A nanobody against a polyketide cyclase from Micrococcales

A helical leucine stands out on the surface of this polyketide cyclase from Micrococcales, with a second helix and several charged side chains nearby. The binder directed at this site is a 112-residue nanobody. All structures and binding effects described here are computational predictions, and none rests on experimental measurement.

Target sequence: MIHDDIVSQETYWEVASVPVVTQGRAVIDVPASTAWALLADYANDPLWRKGVTRMDQRPQGLVCDGAHVVEELRILGRTVVTQIELHDVQPGTSFAWRAIDGPGAHGTRAIIPLGSARCEIRTYREITLRGLDRLLHPVVSWSMARTERDDLRRAAALVAEHAASR

Starting nanobody: EVQLVESGGGLVQAGGSLRLSCVASGITIRSNIMAWYRQPPGNERDWVATILVSVTAYADSVKGRFTVSRDNAKNTLYLQMNSLEPEDTATYYCWDKTNNIWGQGTLVTVSS

Here is the predicted structure of the unmutated complex.
């Protein structure tokens, strides 16, 4: 039953819809609480996410259910503004997000303890390609995967540097 | 008592430079997430720059002109503002995001 596994990465040959799914993982030698404090607060995203020039979460601080985020992203000389709603927040562990305007997008961030002094950062991002954009699926999929990987490396470095400075 | 006190604002001609200071007392800012915001007259507060340890990020409108830095020995955050434009006119605020403490602001006016 190939189509029963909807949340896993599908092949981009699927005809009915064309999602682009990107997953990222990074292991860091810091406690999960240290990573959560930095990565579960969208105001910090400009420090590690490429192309993010403004990030306004309301209410400010650690993520919570129903929080609203205005993300400003610089892409190829253009400014793109996206509104995001946060949901399914499990404090210290994970949260989900979805775009409430523009093209369909949603995802998660999770911090998984690997003992008292280590953790794994996990991210999931899905966007939907529609119309003629579906023909670009392989290029978009590759570009998103590369961006996510590079962003997670910066996130891991940021968290490690912060922990070491303490 | 914990305070952030900004200084260094004033009147400057377009193309000029200013250096803002934010002196922290009652807390140590060395490992904190620190930021600069500005509020133009009649407008909402806008993000300018953030610093954590050695990592910095800037709003697109100030990149290449503004530099955020920190002197840990003086427990002071700085904003070096170069090539100032009339659009940079605002009250500039220091924010210790880690402790969620704001300064009271310093006014910068850029004349043409």

Numbering is sequential along each chain and follows no antibody scheme. Initially, binder CDR2 covers that leucine, target Leu47, and reaches the helix bearing Leu158, Glu161, His162 and Ser165. Mutations are always in the binder, and each design is compared with the reference, the best design so far.

(1) The design p.Ser31Asn/p.Val53His/p.Tyr58Phe alters CDR1 and CDR2. Ser31 hydrogen-bonds to target Ser165 and lies against Arg166, Val53 contacts Glu161 and Ser165, and Tyr58 has no consistent partner. The design ranks better and becomes the reference. His53 rests on target Glu161 and His162 and hydrogen-bonds to the latter. Asn31 and Phe58 only graze the target, and binder Arg30 loses its bond to the Ser165 backbone. The histidine is a plausible contributor, but the three mutations are not separated here.

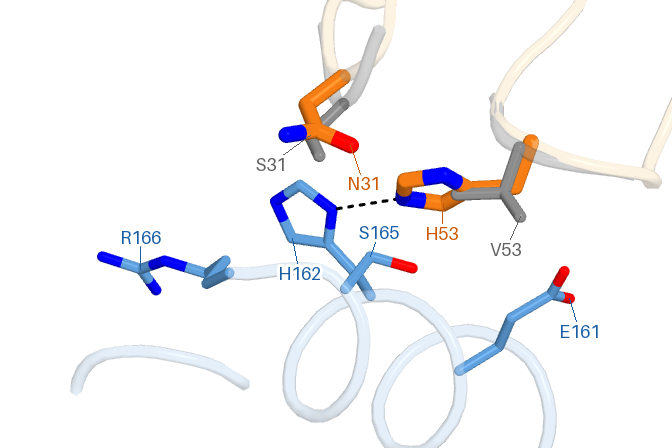
The mutations p.Val53His and p.Ser31Asn by target Glu161, His162, Ser165 and Arg166, with old side chains gray, new ones orange and target residues blue. Dashes in these pictures mark polar contacts in a single prediction; some don't hold up in repeat predictions, and the text doesn't count them.

(2) In CDR3, p.Lys97Leu replaces a lysine that forms a salt bridge with target Asp41 and leans on Ala43. It ranks far worse, and no reliable binding pose emerges. Leucine is shorter and uncharged, so loss of the ion pair is the likely cause.

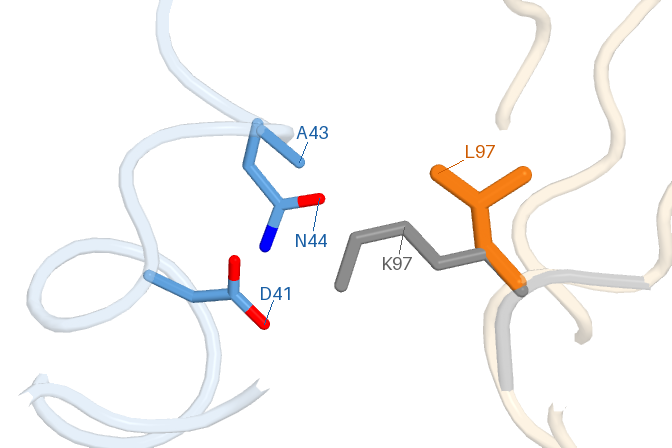
The mutation p.Lys97Leu overlaid on the reference pose, near target Asp41, Ala43 and Asn44.

(3) The reversion p.His53Val removes the ring that contacts target Glu161 and bonds to His162. The result ranks far worse, with no dependable pose. His53 therefore matters in this background, perhaps because valine is too short to cover His162.

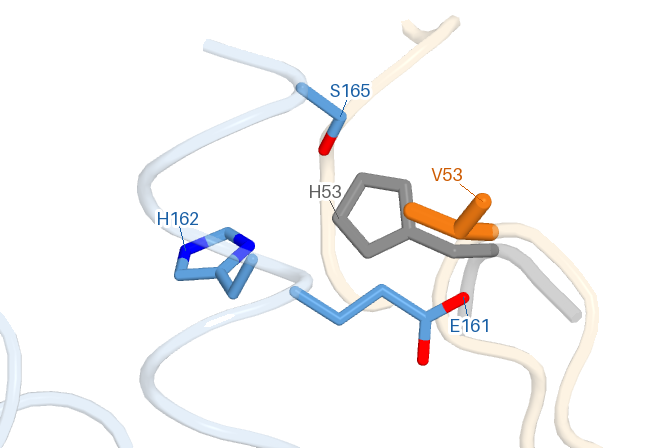
The mutation p.His53Val beside target Glu161, His162 and Ser165.

(4) With p.Thr50Ile, a CDR2 residue resting on target Leu47 exchanges its hydroxyl for an ethyl group. This design ranks far better and is carried forward. Ile50 keeps the same partner, while binder Trp47 gains contact with target Arg54 and binder Ala57 leaves Leu47. Isoleucine retains threonine's branching and presumably offers the leucine a fuller nonpolar surface.

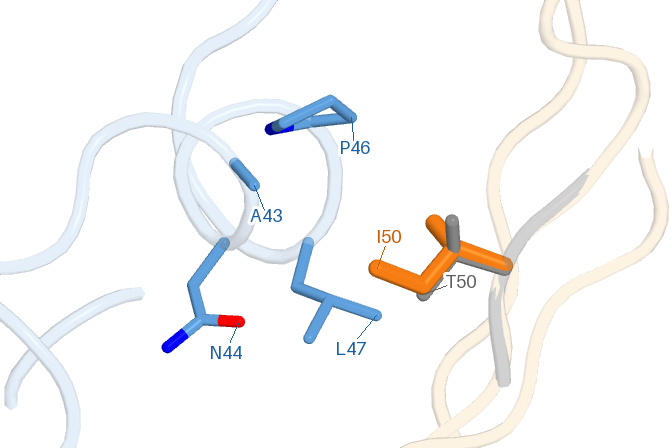
The mutation p.Thr50Ile among target Ala43, Asn44, Pro46 and Leu47.

(5) Next comes p.Asn31Ala/p.Ile33Thr/p.His53Val. Asn31 brushes target His162 and Ser165, Ile33 brushes Leu38, Asn44 and Leu47, and His53 engages Glu161 and His162. The combination ranks far worse. Ala31 keeps its faint contacts, Thr33 no longer reaches Leu38, and Val53 trades His162 for Ser165. Binder Arg30 regains its bond to Ser165, but binder Asp46 and Trp47 both release target Arg54. Given design 3, the valine could account for much of the decline.

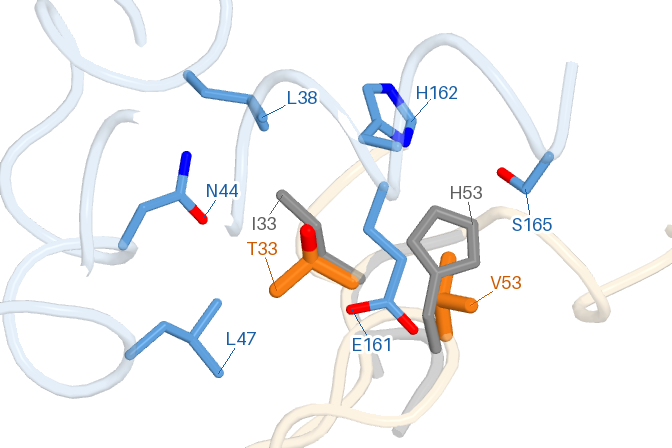
The mutations p.His53Val and p.Ile33Thr with target Leu38, Asn44, Leu47, Glu161, His162 and Ser165.

(6) Three CDR2 positions change in p.Leu52Met/p.Ala57Val/p.Ala59Asp. Leu52 sits against target Leu47, Leu158 and His162, Ala57 against Pro46, and Ala59 just reaches Thr53. Ranking far worse, the design cannot be placed with confidence. A flexible methionine, added bulk at Pro46 or a new negative charge could each be responsible.

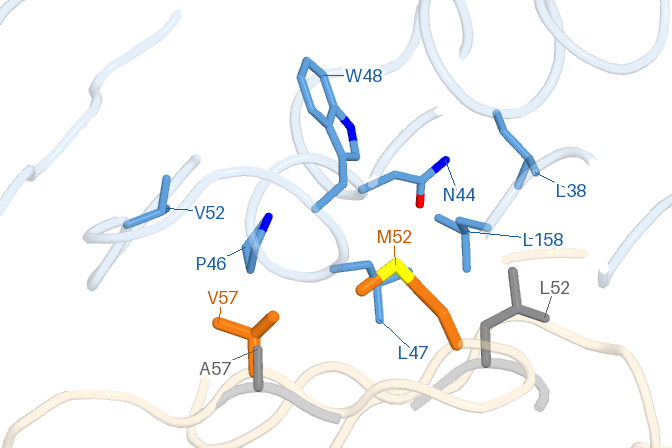
The mutations p.Leu52Met and p.Ala57Val overlaid on the reference pose, near target Leu38, Pro46, Leu47 and Leu158.

(7) The mutation p.Val55Ala shortens a CDR2 side chain touching target Leu47 and Leu158. It ranks better, giving a new reference. Ala55 keeps only the Leu47 contact, so the contacts alone do not explain the gain. One methyl group may simply fit this space more comfortably than a branched side chain.

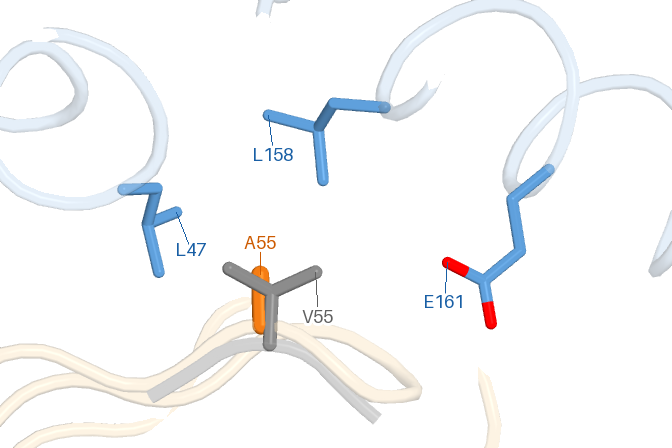
The mutation p.Val55Ala beside target Leu47, Leu158 and Glu161.

(8) In p.Ile50Ala/p.Ala55Gly/p.Ala59Leu, two residues lying on target Leu47 shrink, and one that skims Thr53 grows. The model finds no convincing pose, and the design ranks far worse. Uncovering Leu47 at two points is a reasonable explanation, although Leu59 may also contribute.

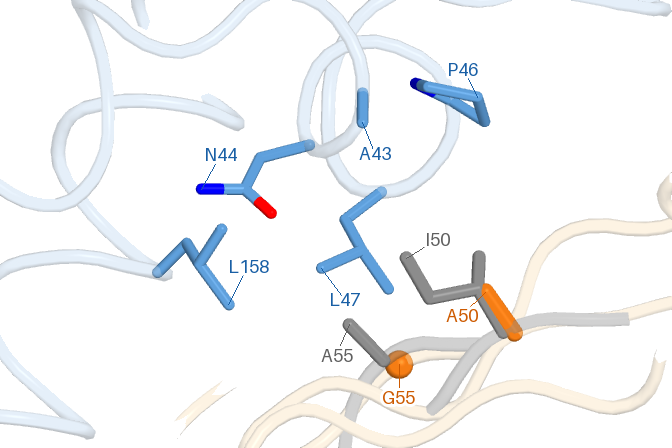
The mutations p.Ile50Ala and p.Ala55Gly overlaid on the reference pose, around target Pro46, Leu47 and Leu158.

(9) The design p.Ile50Leu/p.Leu52Ile/p.Asn100Ser swaps two isomers and shortens a CDR3 residue. Ile50 contacts target Leu47, Leu52 spans Leu38, Leu47, Leu158 and His162, and Asn100 grazes Gln60. It ranks far worse. Leu50 still meets Leu47, now joined by binder Ala57, but Ile52 misses Leu38 and Leu158, and Ser100 has no lasting contact. Binder Lys97 also loses a hydrogen bond to target Asn44. Side-chain shape seems to matter in this patch, though no single mutation can be blamed.

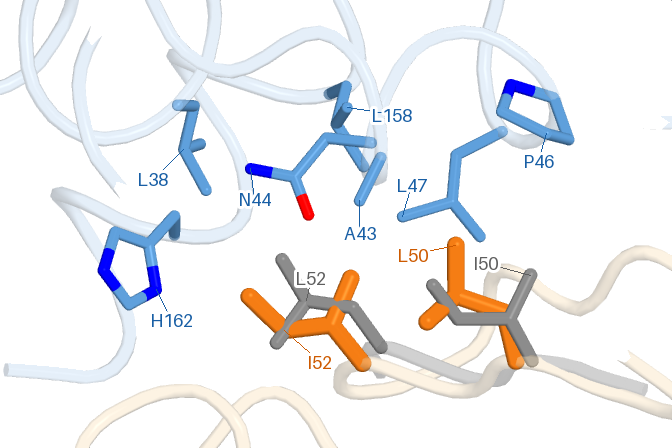
The mutations p.Leu52Ile and p.Ile50Leu with target Leu38, Leu47, Leu158 and His162.

(10) The mutation p.His53Leu replaces a ring that now lies on target Glu161 and His162 and hydrogen-bonds to His162 and Ser165. The ranking is essentially unchanged, and the reference keeps histidine. Leu53 preserves both packing contacts without the hydrogen bonds. Binder Asn31 gains a backbone bond to His162, while binder Ser54 loses a bond to Glu161. Since leucine serves where valine does not, reaching His162 probably matters more than bonding to it.

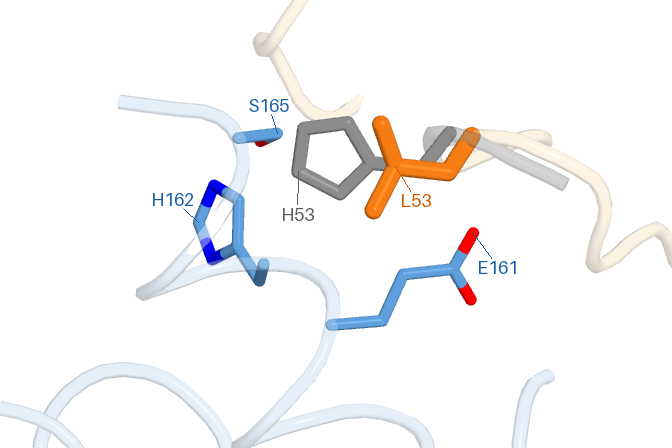
The mutation p.His53Leu beside target Glu161, His162 and Ser165.

(11) Three polar positions change in p.Ser54Ala/p.Lys97Tyr/p.Asn100Asp. Ser54 hydrogen-bonds to target Glu161, Lys97 engages Asp41, Ala43 and Asn44, and Asn100 lightly touches Gln60. This variant ranks far worse and lacks a trustworthy pose. As in design 2, the charge facing Asp41 is gone, which may suffice. The effects of the missing hydroxyl and the added acid remain unresolved.

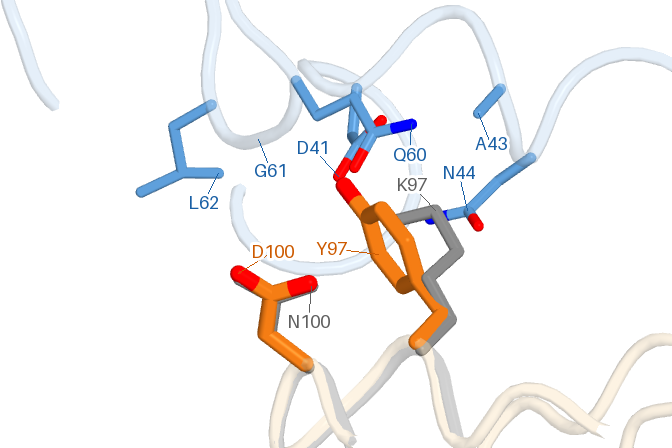
The mutations p.Lys97Tyr and p.Asn100Asp overlaid on the reference pose, near target Asp41, Ala43, Asn44 and Gln60.

(12) The reversion p.Ile50Thr restores the starting residue at a position in contact with target Leu47. It ranks worse. Thr50 still touches Leu47 and binder Ala57 returns to it, but binder Asn31 loses its packing on target Ser165, and binder Lys97 its bond to Asn44. Together with design 4, this suggests that the larger nonpolar side chain seats the binder better.

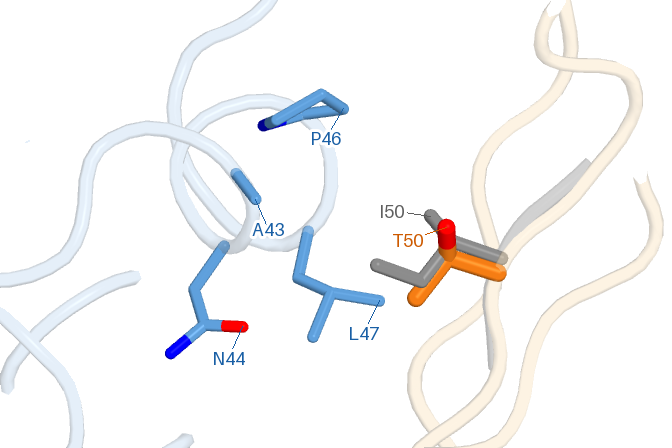
The mutation p.Ile50Thr among target Ala43, Asn44, Pro46 and Leu47.

(13) In CDR1, p.Ile33Asn makes polar a residue with only glancing contacts to target Leu38, Asn44 and Leu47. The design ranks far worse, and its pose is uncertain. Such light contacts hardly explain so large an effect. Isoleucine may shield the edge of the leucine patch or support the binder's own loops.

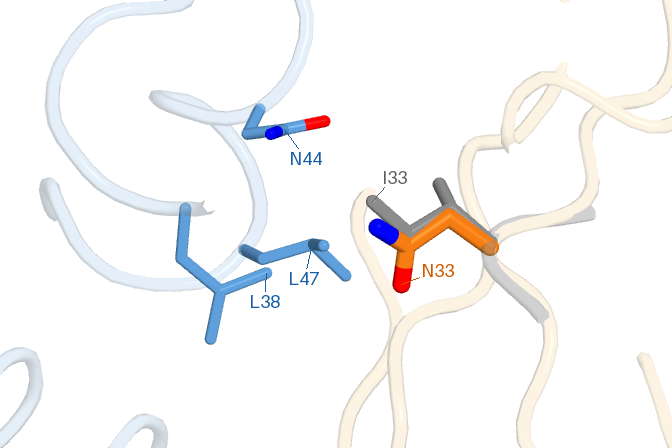
The mutation p.Ile33Asn overlaid on the reference pose, near target Leu38, Asn44 and Leu47.

(14) With p.Ala55Gly, the methyl group resting on target Leu47 is removed. No credible pose is found, and the design ranks far worse. Glycine probably leaves a gap and loosens the loop, so the benefit of shrinking this position stops at alanine.

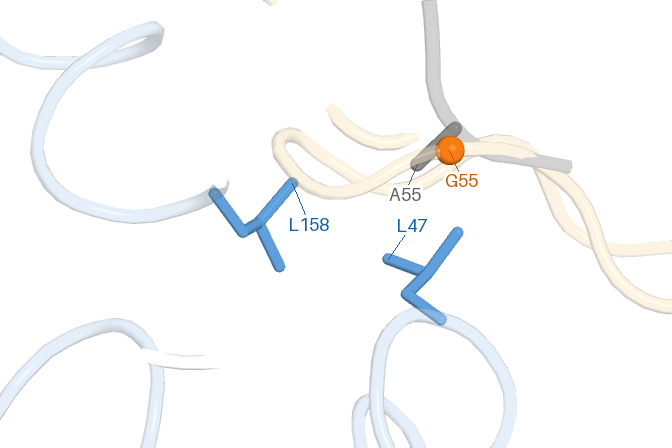
The mutation p.Ala55Gly overlaid on the reference pose, beside target Leu47 and Leu158.

(15) The mutation p.Phe58Trp enlarges a CDR2 residue that skims target Val52 and Thr53. It ranks about level with the reference, which retains phenylalanine. Trp58 makes the same marginal contacts, so the larger ring apparently finds nothing more to engage.

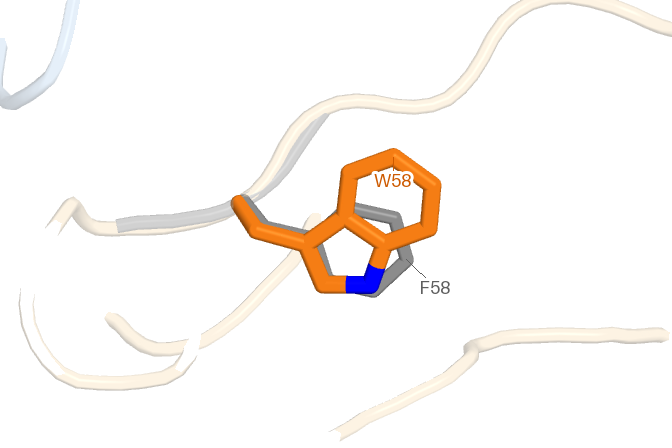
The mutation p.Phe58Trp, with no target residue close enough to be drawn.

The best design overall is design 7, which carries p.Ser31Asn/p.Thr50Ile/p.Val53His/p.Val55Ala/p.Tyr58Phe. It ranks far better than the starting nanobody, and its interface is predicted with confidence.

Final nanobody: EVQLVESGGGLVQAGGSLRLSCVASGITIRNNIMAWYRQPPGNERDWVAIILHSATAFADSVKGRFTVSRDNAKNTLYLQMNSLEPEDTATYYCWDKTNNIWGQGTLVTVSS

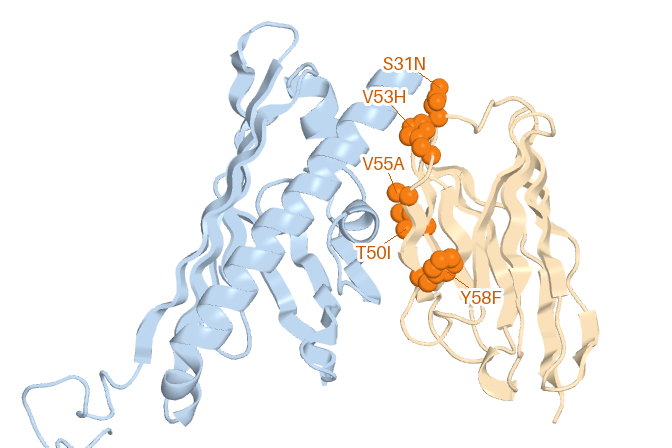
The final complex, with the target pale blue, the binder pale orange and the side chains that differ from the start shown as orange spheres.

The predictions favor a closely fitted nonpolar cover for target Leu47: isoleucine at binder position 50, alanine at 55, and the retained leucine at 52, which also reaches Leu38, Leu158 and His162. Binder position 53 needs a side chain long enough to lie on target Glu161 and His162, and histidine and leucine both serve. Position 97 favors lysine opposite target Asp41, position 33 prefers isoleucine to asparagine, and position 58 accepts phenylalanine or tryptophan.

Other contacts persist in the final model but are not tested individually. Binder Ser54 bonds to target Glu161, Trp47 and Ala57 rest on target Pro46, Trp95 meets target Gln60, and Asp46 and Asp60 pair with target Arg54 and Arg74, respectively. The choices to avoid, on these predictions, are valine at binder position 53, glycine at 55, threonine at 50, asparagine at 33 and loss of the positive charge at 97.